A nanobody against a Kitasatospora DUF4259 domain-containing protein

Target sequence: MGSWDTGPFDNDDAADLGDELDEAAPERRAALVRAALTRALRKSDCLEHGDGLRAVAAAALVASHCPGGTPVTTAHGPRQPLPPLADLRPLAARAVARALGPDSELTEGWYAFAAYQTWRNELEHLQTVLRDPPPPTQATLF

Starting nanobody: DVQLQASGGGSVQAGGSLRLSCVASQNISRFYYMGWYRQVPGSQRERVALINKKETAYAGSVEGRFTISRDNAKNSIYLQMNNLKPEDSAVYYCRALLSTSYWGQGTQVTVSS

Here is the predicted structure of the unmutated complex.
């Protein structure tokens, strides 16, 4: 097990997103996930730490709806059901790429510490799930 | 709503020592990390030393000479600066990271040859 800060829901900003999802009406939850992702992709000189943490959490939720994805535990993630999120995969992949990039306060903060490689490995695994779409099947889930 | 007050700067000859302090208006255990940065006029602010709950990290140029520490009871971090060199002269800023960054006003360190 990594440090409390290395997993996608092992921080207060991600936990806040989980709470927002639990409090939102069911029909608004996909939009909240999308909003966390798009906010991380808005034009800016720097991806702020909180926006990055929420985007990684949102991307983990998307990945959990994709083949090869790992479920998000309810201990730190949302407890209420989410609609299908797999259509957000391309957006989530872009958000994770930005979080790993040079203009990210997440990378800046982790790079200096010994836990950097653990954090980076977890995000690269997440990105692998998001970028490696399964073959088309019978119908596309949302 | 987070305020940071840096102090402890001053003038010293090369080889000397200074200790910087940064006091936060809130419980520092809330922050993901804190640290010290420095800036010479006309240049970008550079990272000097960081501290979180488990570890510290230093810029290569200060490693072995500077020590960052924290005191949760006093809501403070410190930078002990030993064997100071003229190139250490700068305004030193403390930073605290939560969802966004909070910065102190800075304290001047001047090291003469």
């Amino acid at each position: 097990m990594g440090s409390w800060d290395t997993g996608p829901f092992d921080n207060d900003d991600a936990a806040d997103l989980g709470d927002e999802l639990d409090e939102a009406a069911p029909e608004r939850r996909a939009a909240l996930v999308r909003a966390a992702l798009t906010r991380a992709l808005r034009k800016s000189d720097c991806l702020e730490h909180g926006d990055g943490l929420r985007a990684v959490a949102a991307a983990a939720l998307v990945a959990s709806h994709c083949p090869g994805g790992t479920p998000v535990t309810t201990a730190h993630g949302p407890r209420q059901p989410l609609p299908p999120l797999a259509d957000l995969r391309p957006l989530a992949a872009r958000a994770v790429a930005r979080a790993l990039g040079p203009d990210s306060e997440l990378t800046e903060g982790w790079y200096a510490f010994a836990a950097y490689q653990t954090w980076r490995n977890e995000l690269e695994h997440l990105q692998t799930v998001l970028r490696d779409p399964p073959p088309p099947t019978q119908a596309t889930l949302f | 709503d987070v305020q940071l007050q840096a102090s402890g700067g001053g003038s010293v000859q090369a080889g000397g020592s200074l200790r910087l302090s940064c006091v936060a208006s809130q419980n520092i255990s809330r922050f993901y990390y804190m640290g010290w940065y420095r800036q010479v006029p006309g240049s970008q602010r550079e990272r000097v030393a960081l501290i979180n709950k488990k570890e510290t990290a230093y810029a290569g140029s200060v490693e072995g000479r500077f020590t960052i520490s924290r005191d949760n009871a006093k809501n403070s971090i410190y930078l002990q600066m030993n064997n100071l060199k003229p190139e250490d002269s700068a305004v030193y800023y403390c930073r605290a990271l939560l969802s966004t960054s909070y910065w102190g006003q800075g304290t001047q360190v001047t090291v003469s040859s």

The starting design met the target, a DUF4259 domain-containing protein from Kitasatospora, with all three binding loops. CDR1 reached the helical residues Asp13, His49 and Leu53, CDR2 covered a target loop around Phe113, and CDR3 lay by His49, Gly50 and Glu105. Numbering runs sequentially along each chain and follows no antibody scheme. Every structure and verdict below was computed, and no affinity was measured. Each mutant was made from, and compared with, the best design so far, called the template.

1. The first mutant changed tyrosine 32 to lysine and isoleucine 51 to tryptophan. In CDR1, Tyr32 had rested against the target's Asn11, His49 and Leu53 and hydrogen-bonded to Asp12 and Asp13; Ile51 in CDR2 only grazed target Phe113. This was a far poorer predicted binder. It could not be placed reliably, and neither substitution could be blamed alone.

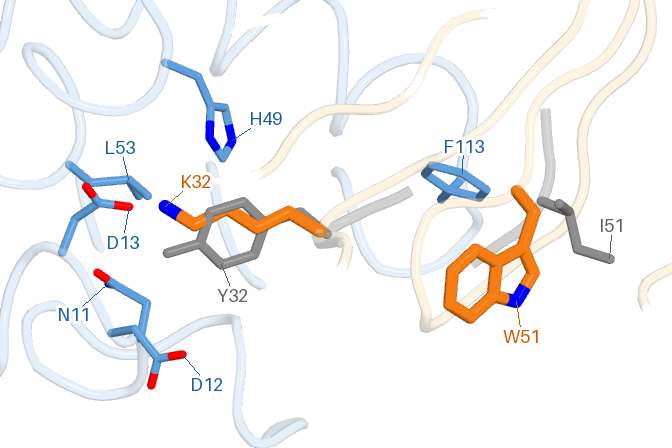
Tyrosine 32 to lysine and isoleucine 51 to tryptophan, overlaid on the earlier pose, with old side chains gray, new ones orange and target residues, including Asp13, His49 and Phe113, blue. The close-ups each come from a single predicted structure, whose polar contacts are dashed; a bond that most other predictions lack is treated as absent in the text.

2. In CDR3, leucine 97 went to glycine and leucine 98 to alanine. Leu97 had leaned on target His49, to which the Leu98 backbone was hydrogen-bonded. Predicted binding fell sharply, and no dependable pose emerged. Trimming both side chains may have removed packing and loosened the loop.

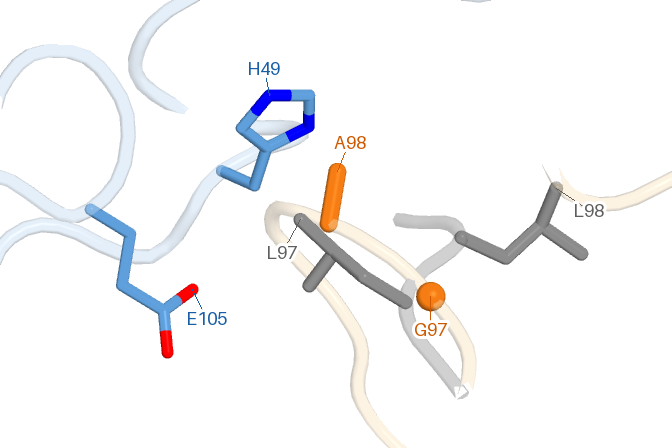
Leucine 97 to glycine and leucine 98 to alanine, overlaid on the earlier pose near target His49 and Glu105.

3. A single substitution, tyrosine 32 to asparagine, replaced the ring lying against target Asn11, His49 and Leu53. The result was a much poorer predicted binder, with an uncertain placement. Asparagine can form hydrogen bonds, but it probably lacked the reach and flat surface to serve both the aspartates and their neighbors.

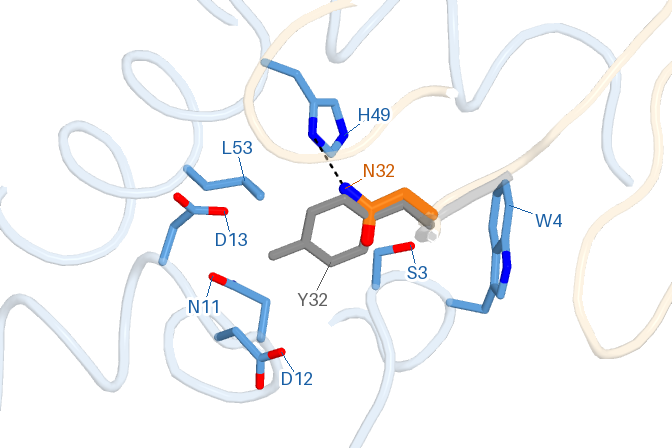
Tyrosine 32 to asparagine, with target Asn11, Asp12, Asp13, His49 and Leu53.

4. Tyrosine 32 to serine was paired with glutamate 55 to isoleucine. Tyr32 had bonded to target Asp12 and Asp13, while Glu55 in CDR2 touched target Phe113 and Ala114 and hydrogen-bonded to the latter's backbone. The pair made a far poorer predicted binder, without a trustworthy pose. Losing the ring might have been enough, as in mutant 3, but this mutant did not separate the causes.

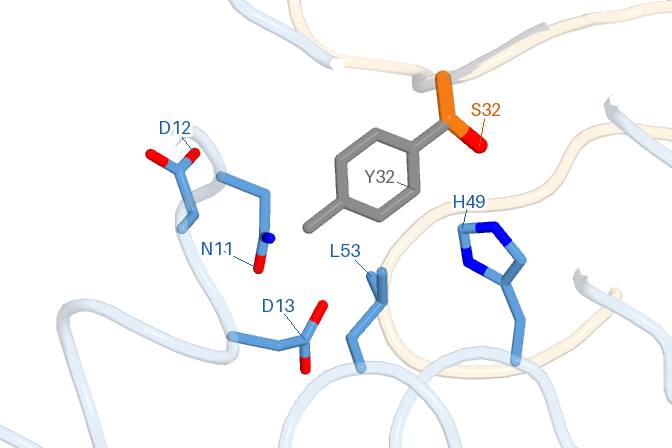
Tyrosine 32 to serine, overlaid on the earlier pose beside target Asp12, Asp13, His49 and Leu53.

5. The CDR3 substitution serine 99 to tyrosine replaced a residue that hydrogen-bonded to target Asp13 and, backbone to backbone, to Gly50. A far better predicted binder resulted, and it became the template. Tyr99 lay against target Asp13, Gly50, Asp51 and Arg54, hydrogen-bonded to Asp51, and paired its backbone with both His49 and Gly50. The ring probably covered helix surface that serine had left open, with its hydroxyl suiting the charged surroundings.

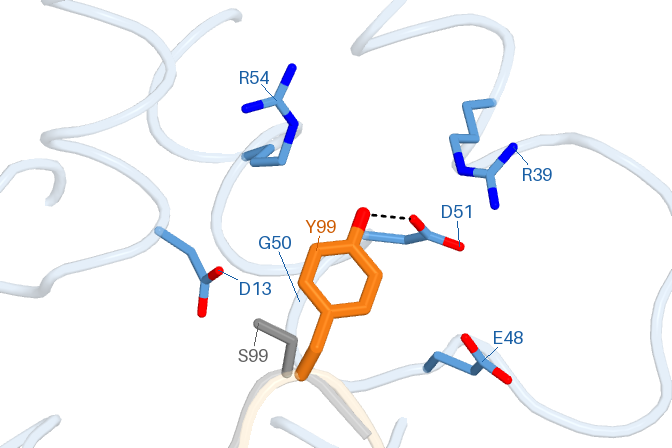
Serine 99 to tyrosine, with target Asp13, Gly50, Asp51 and Arg54.

6. Tyrosine 99 to phenylalanine removed only the hydroxyl from the residue bonded to target Asp51. This mutant was predicted to bind far more poorly. Phe99 kept the Gly50 backbone bond and still touched Gly50 and Asp51, but lost the hydrogen bonds to Asp51 and His49 and the contact with Asp13 and Arg54. The hydroxyl apparently helped seat the ring among these charged residues.

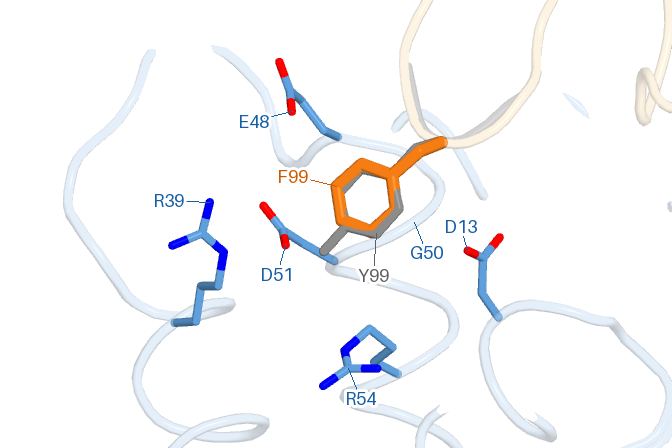
Tyrosine 99 to phenylalanine, with target Asp13, Gly50, Asp51 and Arg54.

7. Leucine 97 to tyrosine enlarged the side chain resting on target His49. It gave a poorer predicted binder. Tyr97 still met His49, and the binder's Tyr33 and Lys53 gained hydrogen bonds to the backbones of target Gly109 and Met1, but Tyr99 lost its backbone bond to His49. The bulkier ring may have nudged CDR3 out of position.

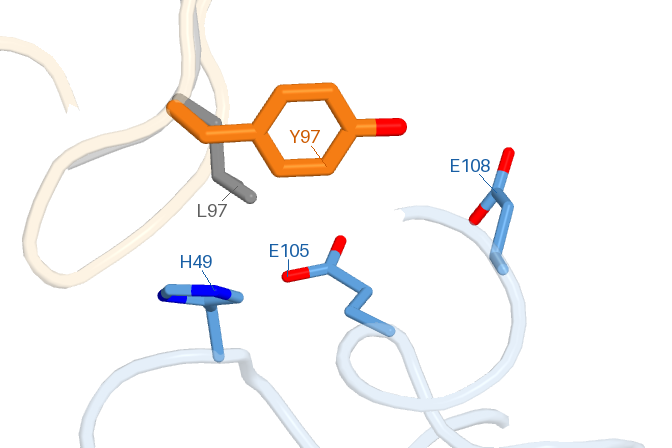
Leucine 97 to tyrosine, with target His49, Glu105 and Glu108.

8. Next came glutamate 55 to methionine. In the template, Glu55 touched target Phe113 and Ala114 and hydrogen-bonded to the backbones of Ala114 and Ala115. The mutant was a far poorer predicted binder, and its position on the target was unresolved. Methionine has comparable length, so the likely loss was the carboxylate, which can accept hydrogen bonds from exposed backbone amides.

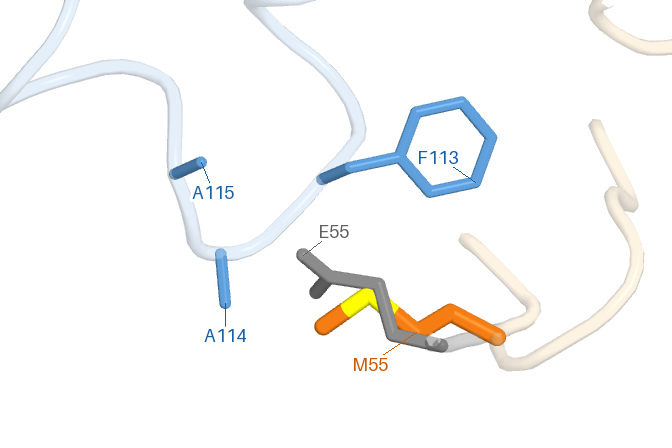
Glutamate 55 to methionine, with target Phe113, Ala114 and Ala115.

9. This mutant combined alanine 57 to glutamine in CDR2 with serine 101 to asparagine in CDR3. Ala57 had sat against target Ala112 and Phe113, and Ser101 had hydrogen-bonded to target Glu105. Predicted binding was essentially unchanged, so the template stayed. Both new residues kept those contacts, and Gln57 added a bond to the Ala112 backbone. The binder's Tyr32 and Tyr33 reached target Trp110, while its Arg95 lost a salt bridge to Glu105; gains and losses may have balanced.

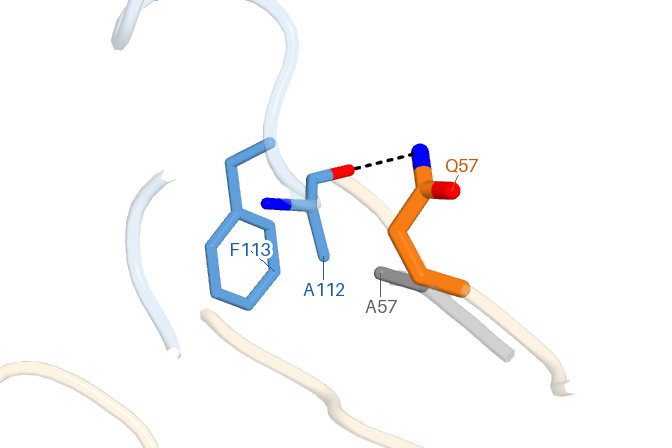
Alanine 57 to glutamine, with target Ala112 and Phe113.

10. Leucine 98 to phenylalanine was made together with tyrosine 99 to leucine. The Leu98 backbone had bonded to target His49, and Tyr99 had spanned Asp13, Gly50, Asp51 and Arg54. Here the prediction was of a much poorer binder, with no credible docking. Leucine, like phenylalanine, offered no polar group at position 99, a plausible cause, though Phe98 may also have contributed.

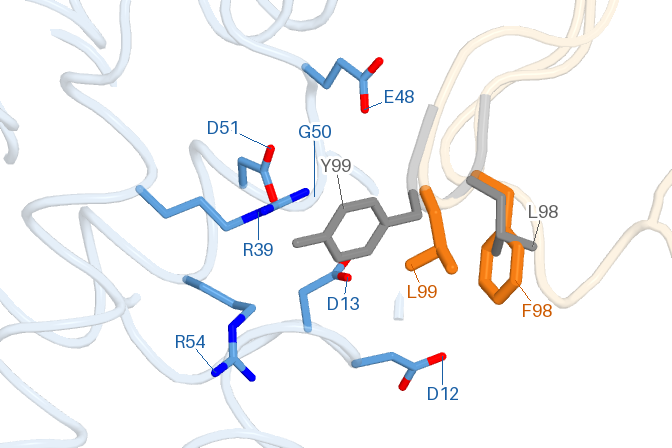
Leucine 98 to phenylalanine and tyrosine 99 to leucine, with target Asp13, Gly50, Asp51 and Arg54.

11. Two isomer swaps followed, isoleucine 28 to leucine in CDR1 and leucine 97 to isoleucine in CDR3. Ile28 had brushed target Met1, and Leu97 had rested on target His49. Together they made a better predicted binder, which became the template. Leu28 lightly touched Met1 and Gly2, Ile97 stayed on His49, and the binder's Asn52 gained contact with target Trp4. Tyr99 lost its backbone bond to His49, as in mutant 7, so that loss was not decisive by itself. These small shifts did not clearly explain the gain or assign it to either swap.

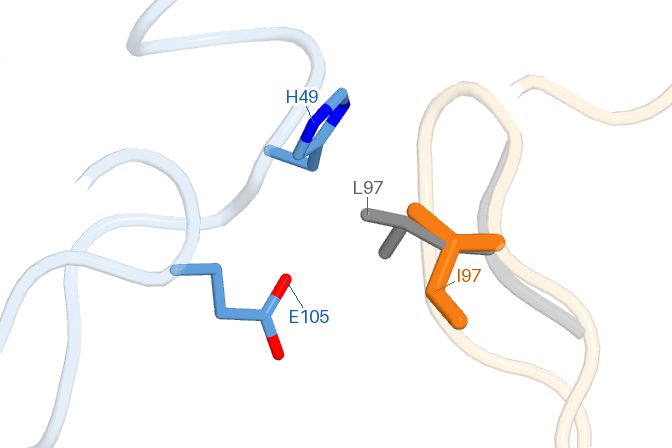
Leucine 97 to isoleucine, with target His49 and Glu105.

12. Glutamate 55 to isoleucine was now tried alone, replacing the residue that touched target Phe113 and bonded to the Ala114 backbone. The mutant proved a far poorer predicted binder. Its pose shifted, and Ile55 lay against target Trp4. The binder's Ser29 and Phe31 lost backbone bonds to target Gly2, and Tyr32 left Trp4. As with methionine, a nonpolar side chain seemed unable to hold the Ala114 loop.

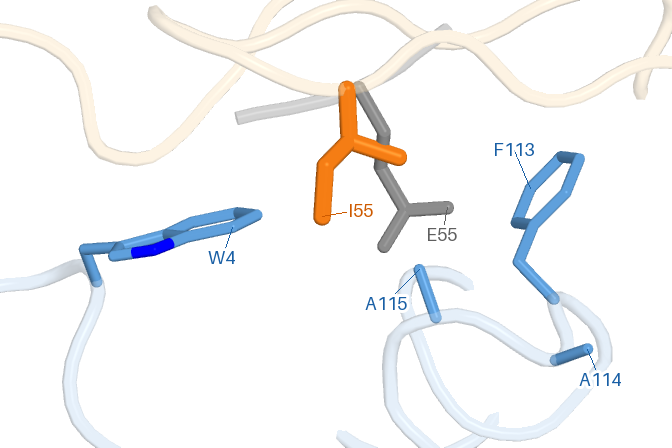
Glutamate 55 to isoleucine, with target Trp4, Phe113, Ala114 and Ala115.

13. Phenylalanine 31 to methionine in CDR1 accompanied the reversion of tyrosine 99 to serine. Phe31 had paired its backbone with target Gly2, and Tyr99 had covered the patch around target Asp51. The combination was a poorer predicted binder. Met31 only skimmed Gly2, and Ser99 bonded to Asp13 and Gly50 without replacing the ring's packing. Binder Lys54 gained a bond to the target's Trp4 backbone, but Tyr32 and Tyr33 lost touch with that residue. Given mutant 5, the reversion was the likelier cause.

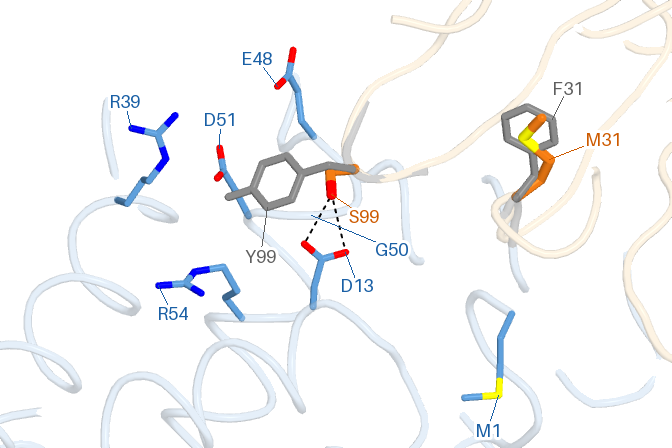
Phenylalanine 31 to methionine and tyrosine 99 to serine, with target Met1, Asp13, Asp51 and Arg54.

14. Serine 29 to aspartate in CDR1 was combined with tyrosine 99 to serine. The Ser29 backbone had bonded to target Gly2, and Tyr99 to target Asp51. Relative to the template, this was a poorer predicted binder. Asp29 hardly reached Gly2, the binder's Phe31 lost its own bond there, and Ser99 again bonded only to Asp13 and Gly50. Both the missing ring and a looser hold on the target's N-terminus could have mattered.

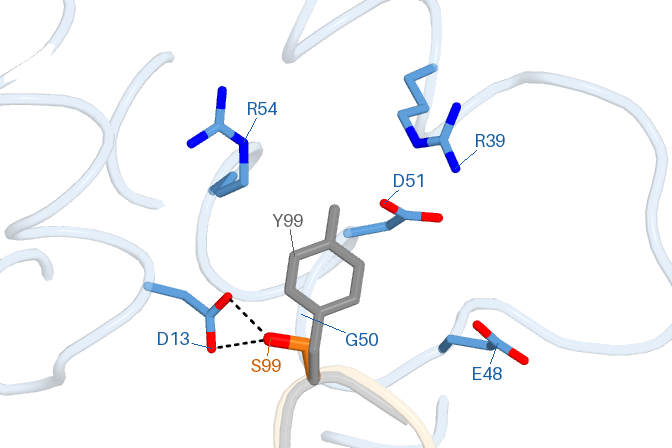
Tyrosine 99 to serine, with target Asp13, Gly50, Asp51 and Arg54.

15. Phenylalanine 31 to methionine was paired with arginine 95 to histidine in CDR3. Phe31 had made a backbone bond to target Gly2, and Arg95 had formed salt bridges with target Glu105 and Glu108. This yielded a better predicted binder and a new template. Met31 kept the Gly2 bond, while His95 made no lasting contact with the target. The binder's Tyr99 regained its backbone bond to His49 and Thr100 met target Glu48, although Asn52 left Trp4. CDR3 may have settled more closely, but neither substitution was tested alone.

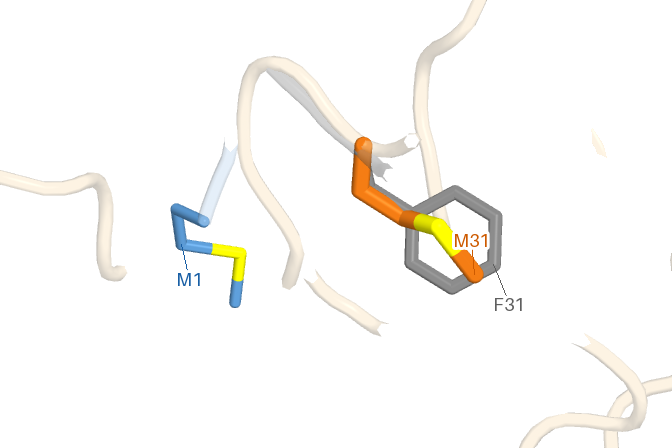
Phenylalanine 31 to methionine, with target Met1.

Mutant 15 was the best design overall, a far better predicted binder than the start, with a confidently modelled interface. It carried Leu28, Met31, His95, Ile97 and Tyr99.

Final nanobody: DVQLQASGGGSVQAGGSLRLSCVASQNLSRMYYMGWYRQVPGSQRERVALINKKETAYAGSVEGRFTISRDNAKNSIYLQMNNLKPEDSAVYYCHAILYTSYWGQGTQVTVSS

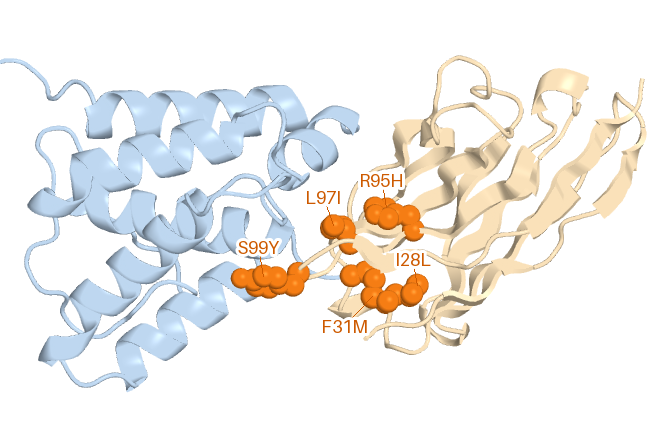
The whole final complex, with the target pale blue, the binder pale orange and side chains that differ from the start as orange spheres.

For this target, the predictions favored side chains that could both pack and hydrogen-bond. They favored tyrosine at binder position 32, between target Asp13, His49 and Leu53, and at 99, over Gly50 and bonded to Asp51. Glutamate was preferred at 55, against the backbone of the Ala114 loop. A medium-sized aliphatic residue suited position 97 beside His49, and the best models also kept CDR1 backbone bonds to target Gly2. The Arg95 salt bridges appeared dispensable, and polar replacements at 57 and 101 were tolerated together. The predictions argued against shrinking Tyr32, shrinking Tyr99 or removing its hydroxyl, making position 55 nonpolar, placing a large ring at 97, and trimming 97 and 98 together.